User: The target is the clostridial HTH-type transcriptional regulator Xre: MVDFGNTLKTLRLYNKMTQAQLAQKLGLTKSVISAYENGLRLPSYDILIHIAKIFKVTTDYLLNVETPNNIDLSGLSAAEKEALLKLIQAMKQKRLCNSEEHY

The starting antibody Fv is: VH: QVQLVQSGAEVKKPGASVKVSCKASGYNFNKSVFVWVRQAPGQGLEWMGDLAVKFNKVFYSENFKGRVTMTRDTSTSTVYMELSSLRSEDTAVYYCARNNLKLEAIDHWGQGTLVTVSS VL: DIQMTQSPSSLSASVGDRVTITCQASQDIDKYLSWYQQKPGKAPKLLIYYASSLADGVPSRFSGSGSGQDYTLTISSLQPEDFATYYCLQNYDSQSTFGQGTKLEIK

Predicted complex (target, then binder):
Amino acid sequence: MVDFGNTLKTLRLYNKMTQAQLAQKLGLTKSVISAYENGLRLPSYDILIHIAKIFKVTTDYLLNVETPNNIDLSGLSAAEKEALLKLIQAMKQKRLCNSEEHY
Amino acid sequence: QVQLVQSGAEVKKPGASVKVSCKASGYNFNKSVFVWVRQAPGQGLEWMGDLAVKFNKVFYSENFKGRVTMTRDTSTSTVYMELSSLRSEDTAVYYCARNNLKLEAIDHWGQGTLVTVSS
Amino acid sequence: DIQMTQSPSSLSASVGDRVTITCQASQDIDKYLSWYQQKPGKAPKLLIYYASSLADGVPSRFSGSGSGQDYTLTISSLQPEDFATYYCLQNYDSQSTFGQGTKLEIK
Repeated sequence: MVDFGNTLKTLRLYNKMTQAQLAQKLGLTKSVISAYENGLRLPSYDILIHIAKIFKVTTDYLLNVETPNNIDLSGLSAAEKEALLKLIQAMKQKRLCNSEEHY
Repeated sequence: QVQLVQSGAEVKKPGASVKVSCKASGYNFNKSVFVWVRQAPGQGLEWMGDLAVKFNKVFYSENFKGRVTMTRDTSTSTVYMELSSLRSEDTAVYYCARNNLKLEAIDHWGQGTLVTVSS
Repeated sequence: DIQMTQSPSSLSASVGDRVTITCQASQDIDKYLSWYQQKPGKAPKLLIYYASSLADGVPSRFSGSGSGQDYTLTISSLQPEDFATYYCLQNYDSQSTFGQGTKLEIK
């Protein structure tokens, strides 16, 4: 499920920005940022890309689309990396089954 | 139940460093923003900095001239504040706290850690 | 840095009085201000966020108002448990700033 408004608010607050400061960086008004964060309005593709650049995240992250995150695995052994990958696959299989069973 | 439990009181000599820990429980640590605030005896509250856990994003008070370092350990749900080059005026209670993202305000405070700096 | 000046530094009042405490910012902070209560030996407690919104569990006798540079905390009918020190905090820019505090003593 896409929850862009909550994601935007969280990123803004992680960076200690007010809505007005983010609006200034995007060339928008504070009221437009508020509308995005409250789920009343969605950004255009160009604005979405600009937001992603400001916060150094992907557009997939902003849209809460399931994608592999870049996880820093340096310092893990080959066996530990393999175990982690198996856990991730098992969790994905559970989510797929739940989606098919409900509705 | 949000809880912030800080490490115990410390006594330090001038020029030393202190590292205060704050273990968080009862909410999503990775999506949290922590705030460090100190209070010298009989004095007001002084903001020291913020740490956003997800991206390890830190904001330090300029009043400490780079003497403060804030870190986190996601495996133990713990945040740390280290203050170096201690002076007697650094004697204070040091609080960790959580910035509530919904409220955009500090809604939860640790119990405080007394750091005493004396010769 | 944005300077936050609280007034008064201290005051005495009686139970049942209406009390006001002000916070003046050195620039417009667009309501990015919160109010905290601290009793001796205790951690602070959130009262008001975003200038005027009451935090959960806070008695309705507490209220906040203001915009721009000028903000007010009001206690409509003072109670004995309101003896404390009160702080404002601005979160408008990356350098957060507390006011110096207002000590409220009950006669």

Where do they meet?

Advisor: The heavy chain (HC) covers the target's helical stretch from K9 to N15 and reaches V57. The light chain (LC) meets T18, Q19, Q21 and K30, and both chains touch the loop residue K16. Numbering is sequential along each chain, and residues without HC or LC belong to the target. All structures and binding effects here are computed estimates, untested by experiment.

User: Should the HC E104→W mutant be considered a downgrade from the starting design?

Advisor: Yes, a large predicted downgrade. The CDR-H3 glutamate lies against K9 and L13 and forms salt bridges with K9 and R12. With tryptophan, no reliable complex emerges, probably because a bulky neutral ring cannot pair with those positive charges.

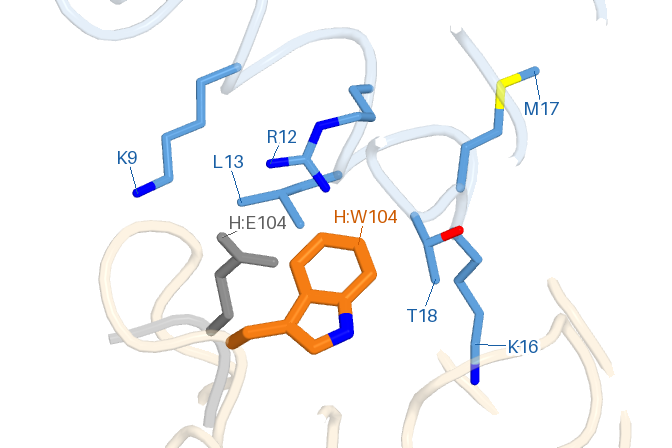
HC E104→W is overlaid on the earlier pose near K9, R12 and L13, with the old side chain gray, the new orange and target residues blue. These views use one predicted model apiece and draw its polar contacts as dashes; only those that persist from model to model count as bonds in the text.

User: Classify the predicted effect of HC V33→I on affinity: enhancing, neutral or detrimental?

Advisor: Enhancing, in the model. Valine in CDR-H1 touches Y14, while isoleucine also reaches L13. The extra carbon seems to fill out a hydrophobic contact, although HC L101 loses touch with T10. This becomes the running best.

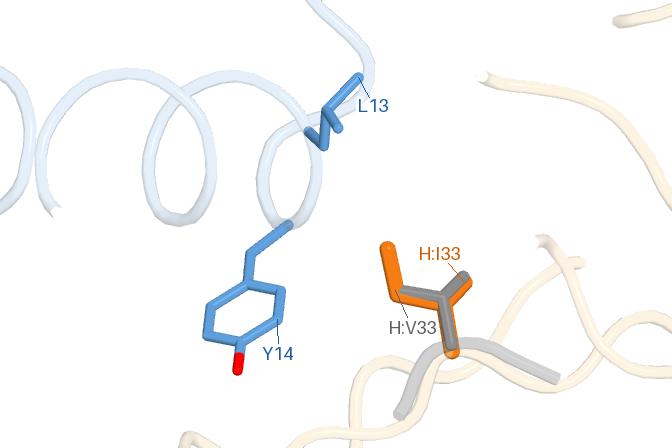
HC V33→I is shown beside L13 and Y14.

User: Would LC D93→F bind better or worse than the running best?

Advisor: Worse, by prediction. This CDR-L3 aspartate only grazes K16, and phenylalanine merely brushes K16 and Q21. The contacts explain little, though exposing an oily ring with no real partner may be costly.

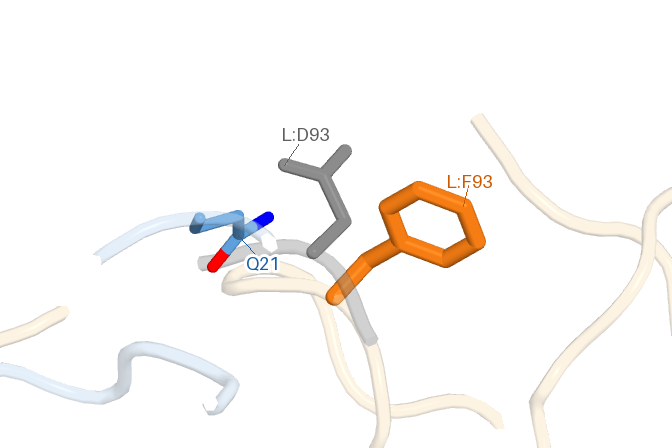
LC D93→F is shown with Q21.

User: How would you characterise the impact of HC K31→Y + HC L101→I on the bound state?

Advisor: Its predicted stability is about the same. Tyrosine keeps the CDR-H1 backbone hydrogen bond to Y14, which needs no particular side chain. Isoleucine in CDR-H3 adds T10 to the existing L13 contact, but LC Y92 loses its backbone bond to Q21. Neither swap is kept.

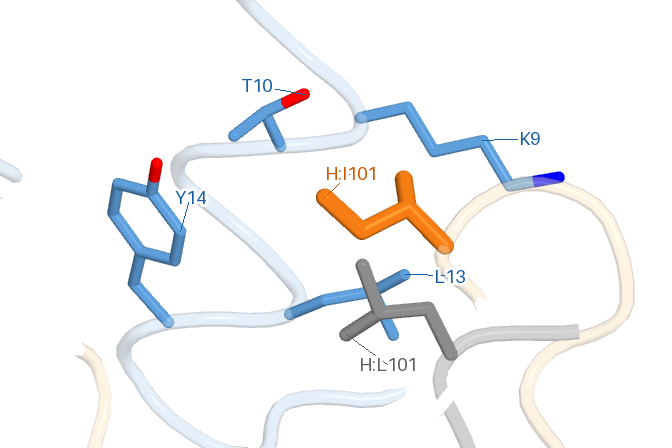
HC L101→I is shown with K9, T10, L13 and Y14.

User: Is LC Y32→F a downgrade from the running best?

Advisor: Yes, a steep one in the prediction. This CDR-L1 tyrosine rests on T18 and hydrogen-bonds to the backbone of Q19. Removing just its hydroxyl leaves the binding mode uncertain, suggesting that the bond is an anchor.

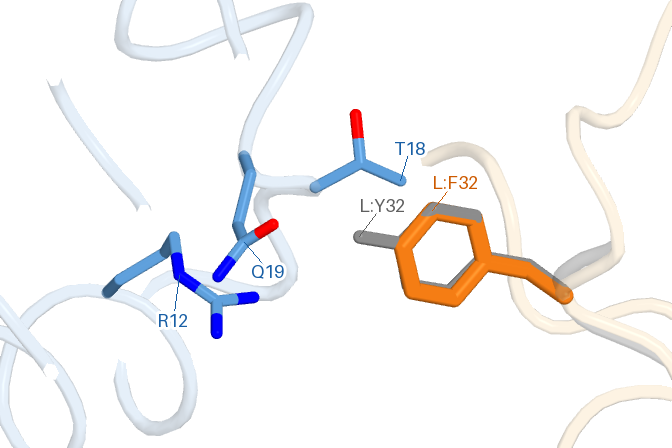
LC Y32→F is overlaid on the earlier pose near R12, T18 and Q19.

User: Is HC D50→F + LC N91→S enhancing, neutral or detrimental?

Advisor: Strongly detrimental to predicted affinity. HC D50 in CDR-H2 forms a salt bridge with K16, whereas LC N91 in CDR-L3 hardly reaches K16 and T18. The mutant has no dependable placement. Losing the charge pair is the likelier cause, but the swaps are not separated.

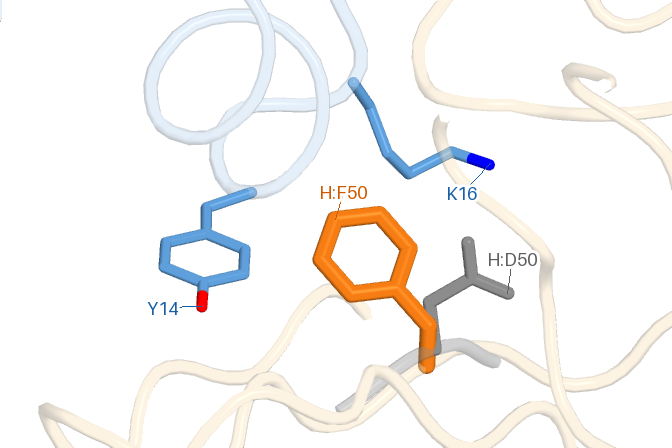
HC D50→F is overlaid on the earlier pose near Y14 and K16.

User: Would HC I33→V + LC Y92→F bind better or worse?

Advisor: Far worse, as modelled. Valine undoes the swap that reached L13, and LC Y92 in CDR-L3 had been lying on T18 with a backbone bond to Q21. No convincing complex forms. The starting design managed with valine, so suspicion falls on the lost hydroxyl, though these contacts do not explain why it would matter.

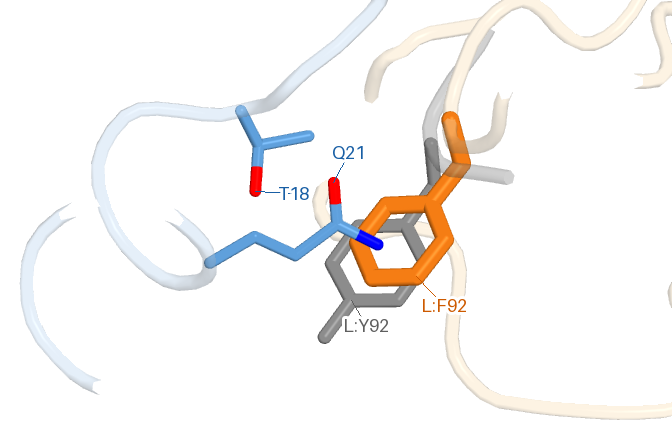
LC Y92→F is shown with T18 and Q21.

User: What does HC A52→L do to the bound state?

Advisor: It is predicted to destabilise it greatly. The CDR-H2 alanine sits against Y14, and leucine cannot be placed with confidence. There is probably room for only a small side chain here.

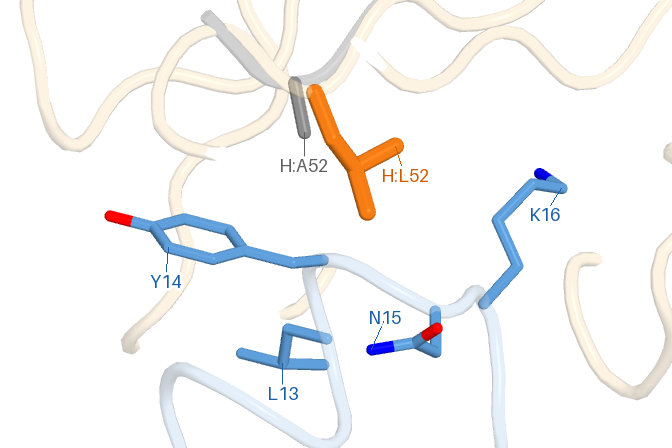
HC A52→L is overlaid on the earlier pose beside L13, Y14, N15 and K16.

User: Should HC K57→L count as a downgrade?

Advisor: Yes, a major computed downgrade. In the running best, this CDR-H2 lysine hydrogen-bonds to N15. Leucine has no polar tip to offer that amide, which may be why the mutant lacks a well-defined pose.

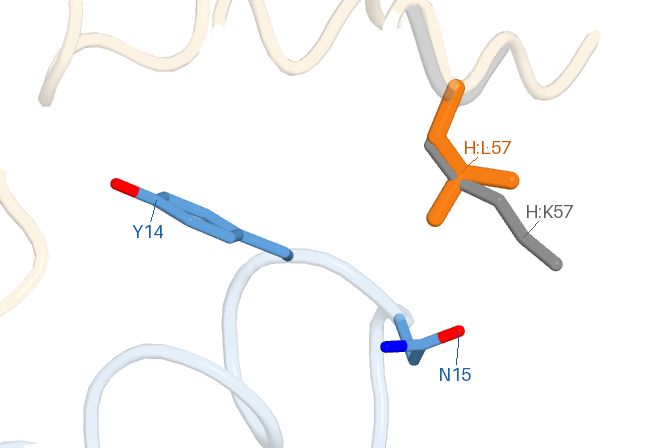
HC K57→L is overlaid on the earlier pose near Y14 and N15.

User: How would you classify HC I33→T: enhancing, neutral or detrimental?

Advisor: Highly detrimental, the model predicts. Isoleucine covers L13 and Y14, while threonine gives no trustworthy arrangement. Threonine is about the size of the original valine, so the likely trouble is a polar hydroxyl in a hydrophobic spot.

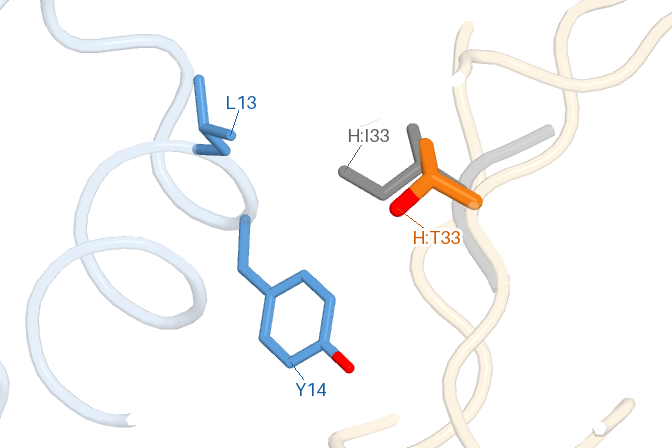
HC I33→T is shown with L13 and Y14.

User: Would LC S96→G bind better or worse than the running best?

Advisor: Much worse, by prediction. The CDR-L3 serine hydrogen-bonds to K16, and with glycine the docking becomes uncertain. Having no side chain may leave a gap beside K16 or make the loop too flexible.

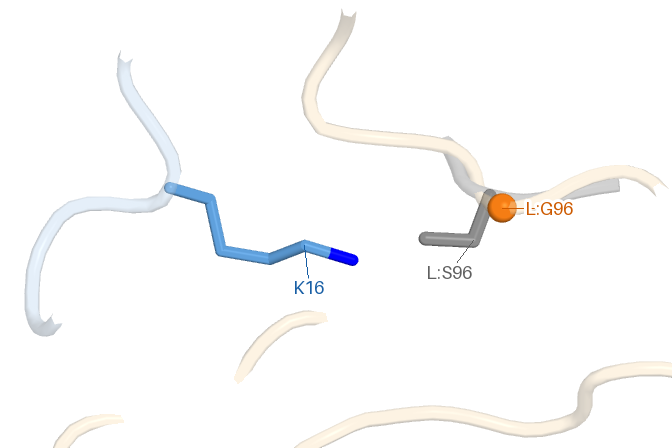
LC S96→G is shown with K16.

User: How does HC D50→Y affect the bound state?

Advisor: The modelled state is severely destabilised, with no credible pose. This time the aspartate that pairs with K16 is replaced on its own. As with phenylalanine, lost charge and added bulk could both contribute.

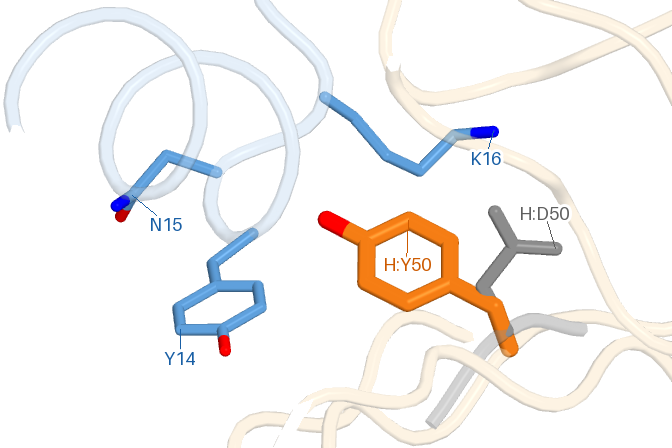
HC D50→Y is overlaid on the earlier pose near Y14, N15 and K16.

User: Is LC D30→G + LC Y92→T a downgrade?

Advisor: Yes, a large one in the model. Glycine removes the CDR-L1 salt bridge to K30, and threonine removes the ring lying on T18. The mutant has no reliable fit, and either loss could be responsible.

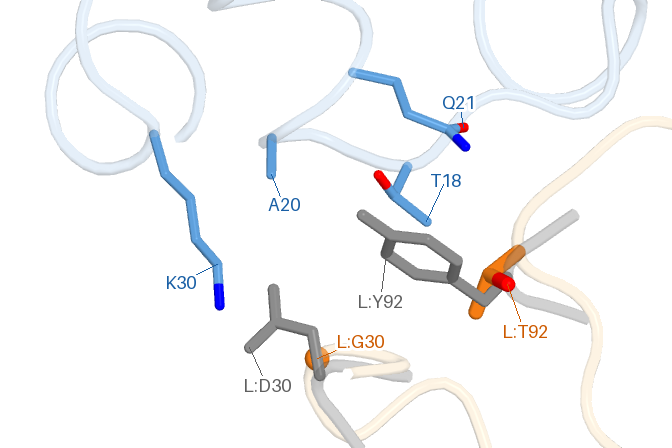
LC D30→G + LC Y92→T is shown with T18, A20, Q21 and K30.

User: Classify HC K54→E: enhancing, neutral or detrimental?

Advisor: Strongly enhancing for predicted affinity. The CDR-H2 lysine simply leans on Y14, whereas glutamate packs against both Y14 and Y61 and hydrogen-bonds to each. A carboxylate is a good acceptor for tyrosine hydroxyls, which plausibly explains the gain.

Nearby, HC K31 trades its backbone bond to Y14 for a hydrogen bond to Y61, and HC L101 regains T10. LC Y50 loses its bond to K30. This is the new running best.

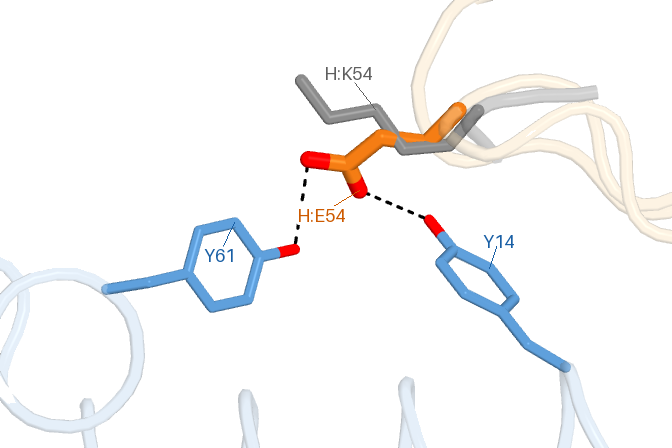
HC K54→E is shown with Y14 and Y61.

User: Would LC S96→W bind better or worse?

Advisor: Neither; the prediction is about the same. Serine's hydrogen bond to K16 gives way to tryptophan packing against that lysine. Given the glycine result, the position seems to need a side chain, but either kind of contact can serve. Serine stays.

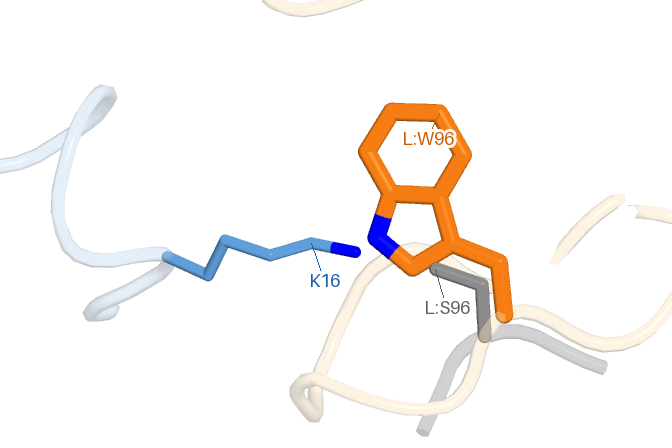
LC S96→W is shown with K16.

User: How would you characterise the impact of HC N99→F + LC S94→T?

Advisor: The bound state is predicted to be stabilised. The CDR-H3 asparagine has no lasting target contact, while phenylalanine settles against L13. Threonine in CDR-L3 keeps serine's backbone bond to K16 but loses its packing there. Extra hydrophobic cover on L13 is a plausible reason, though neither swap is tested alone. Both enter the running best.

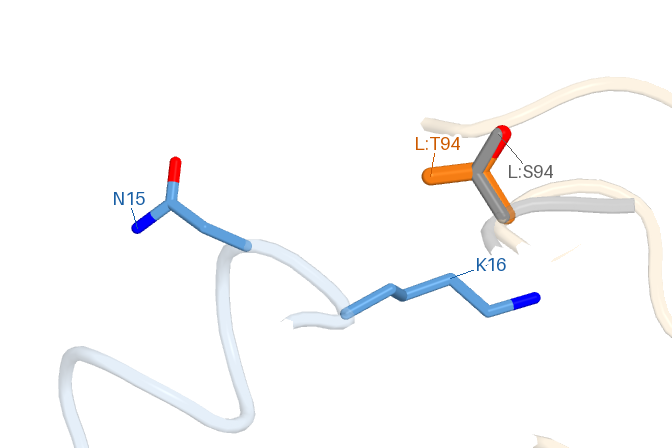
LC S94→T is shown with N15 and K16.

User: Should HC D50→N + LC Y32→F be considered a downgrade?

Advisor: Yes, a severe predicted downgrade, with no clear binding mode. Asparagine keeps roughly aspartate's shape but drops the charge facing K16, and phenylalanine loses the bond to Q19. Since LC Y32→F was already very damaging alone, this says little about the asparagine.

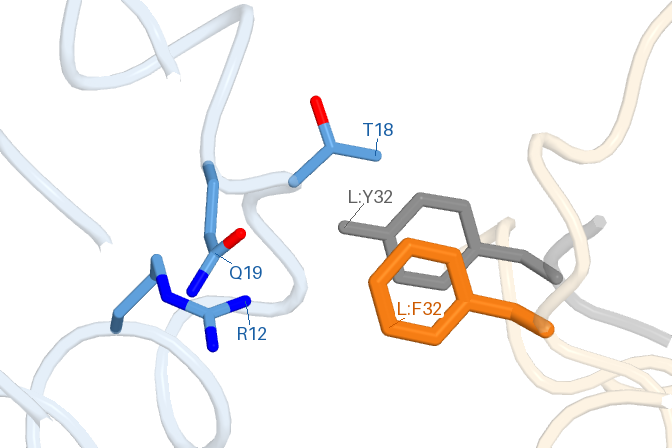
LC Y32→F is shown with R12, T18 and Q19.

User: Is HC F55→V enhancing, neutral or detrimental?

Advisor: Detrimental, as computed. The CDR-H2 phenylalanine spans Y14, V57 and Y61, while valine reaches only Y14. HC K31 also loses its bond to Y61 and HC E54 its packing there, although LC Y50 recovers its bond to K30. The large ring appears to hold this corner together, and it stays.

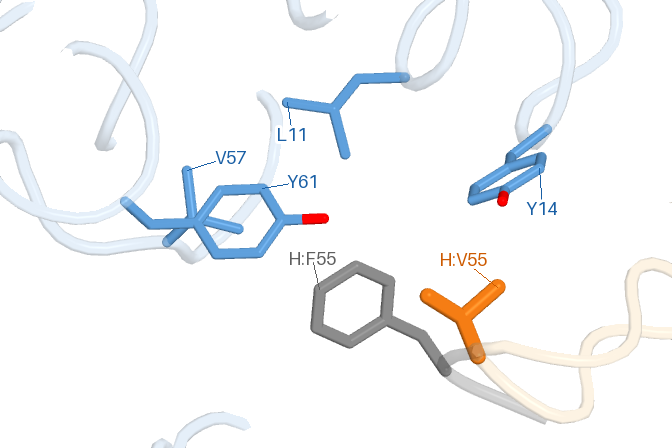
HC F55→V is shown with L11, Y14, V57 and Y61.

User: Which design is best overall?

Advisor: The one carrying HC V33→I + HC K54→E + HC N99→F + LC S94→T. It is predicted to bind far better than the start, with a confidently modelled interface.

Its sequence is: VH: QVQLVQSGAEVKKPGASVKVSCKASGYNFNKSIFVWVRQAPGQGLEWMGDLAVEFNKVFYSENFKGRVTMTRDTSTSTVYMELSSLRSEDTAVYYCARFNLKLEAIDHWGQGTLVTVSS VL: DIQMTQSPSSLSASVGDRVTITCQASQDIDKYLSWYQQKPGKAPKLLIYYASSLADGVPSRFSGSGSGQDYTLTISSLQPEDFATYYCLQNYDTQSTFGQGTKLEIK

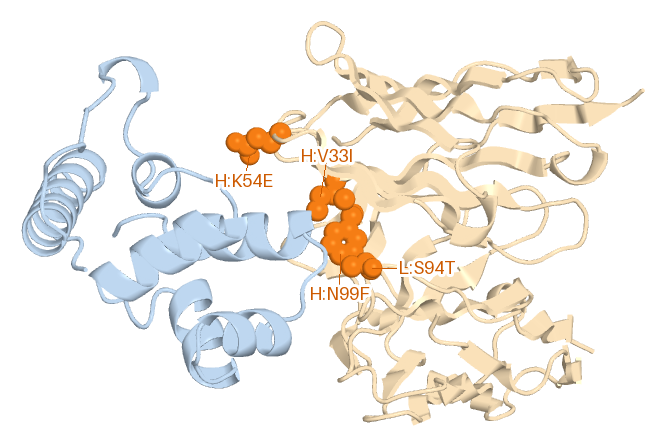
The whole final complex is shown with the target pale blue, the binder pale orange and the side chains that differ from the start as orange spheres.

User: What does this target want from a binder?

Advisor: The predictions favor a hydrophobic centre with matched polar partners around it. Over L13, Y14 and V57, that means isoleucine at HC 33, a small residue at HC 52, a large ring at HC 55 and possibly another at HC 99. Glutamate at HC 54 suits both Y14 and Y61.

They also favor acids facing the target's basic residues: HC E104 for K9 and R12, HC D50 for K16 and, less certainly, LC D30 for K30. Keep the hydrogen bonds from HC K57 to N15 and from LC Y32 to the Q19 backbone, and probably the tyrosine at LC 92. Serine or tryptophan can serve at LC 96.

The modelled results argue against replacing the HC acids with aromatics, crowding HC 52, making HC 33 polar, shrinking HC 55, placing glycine at LC 96 or adding an oily ring at LC 93, where it finds little to touch.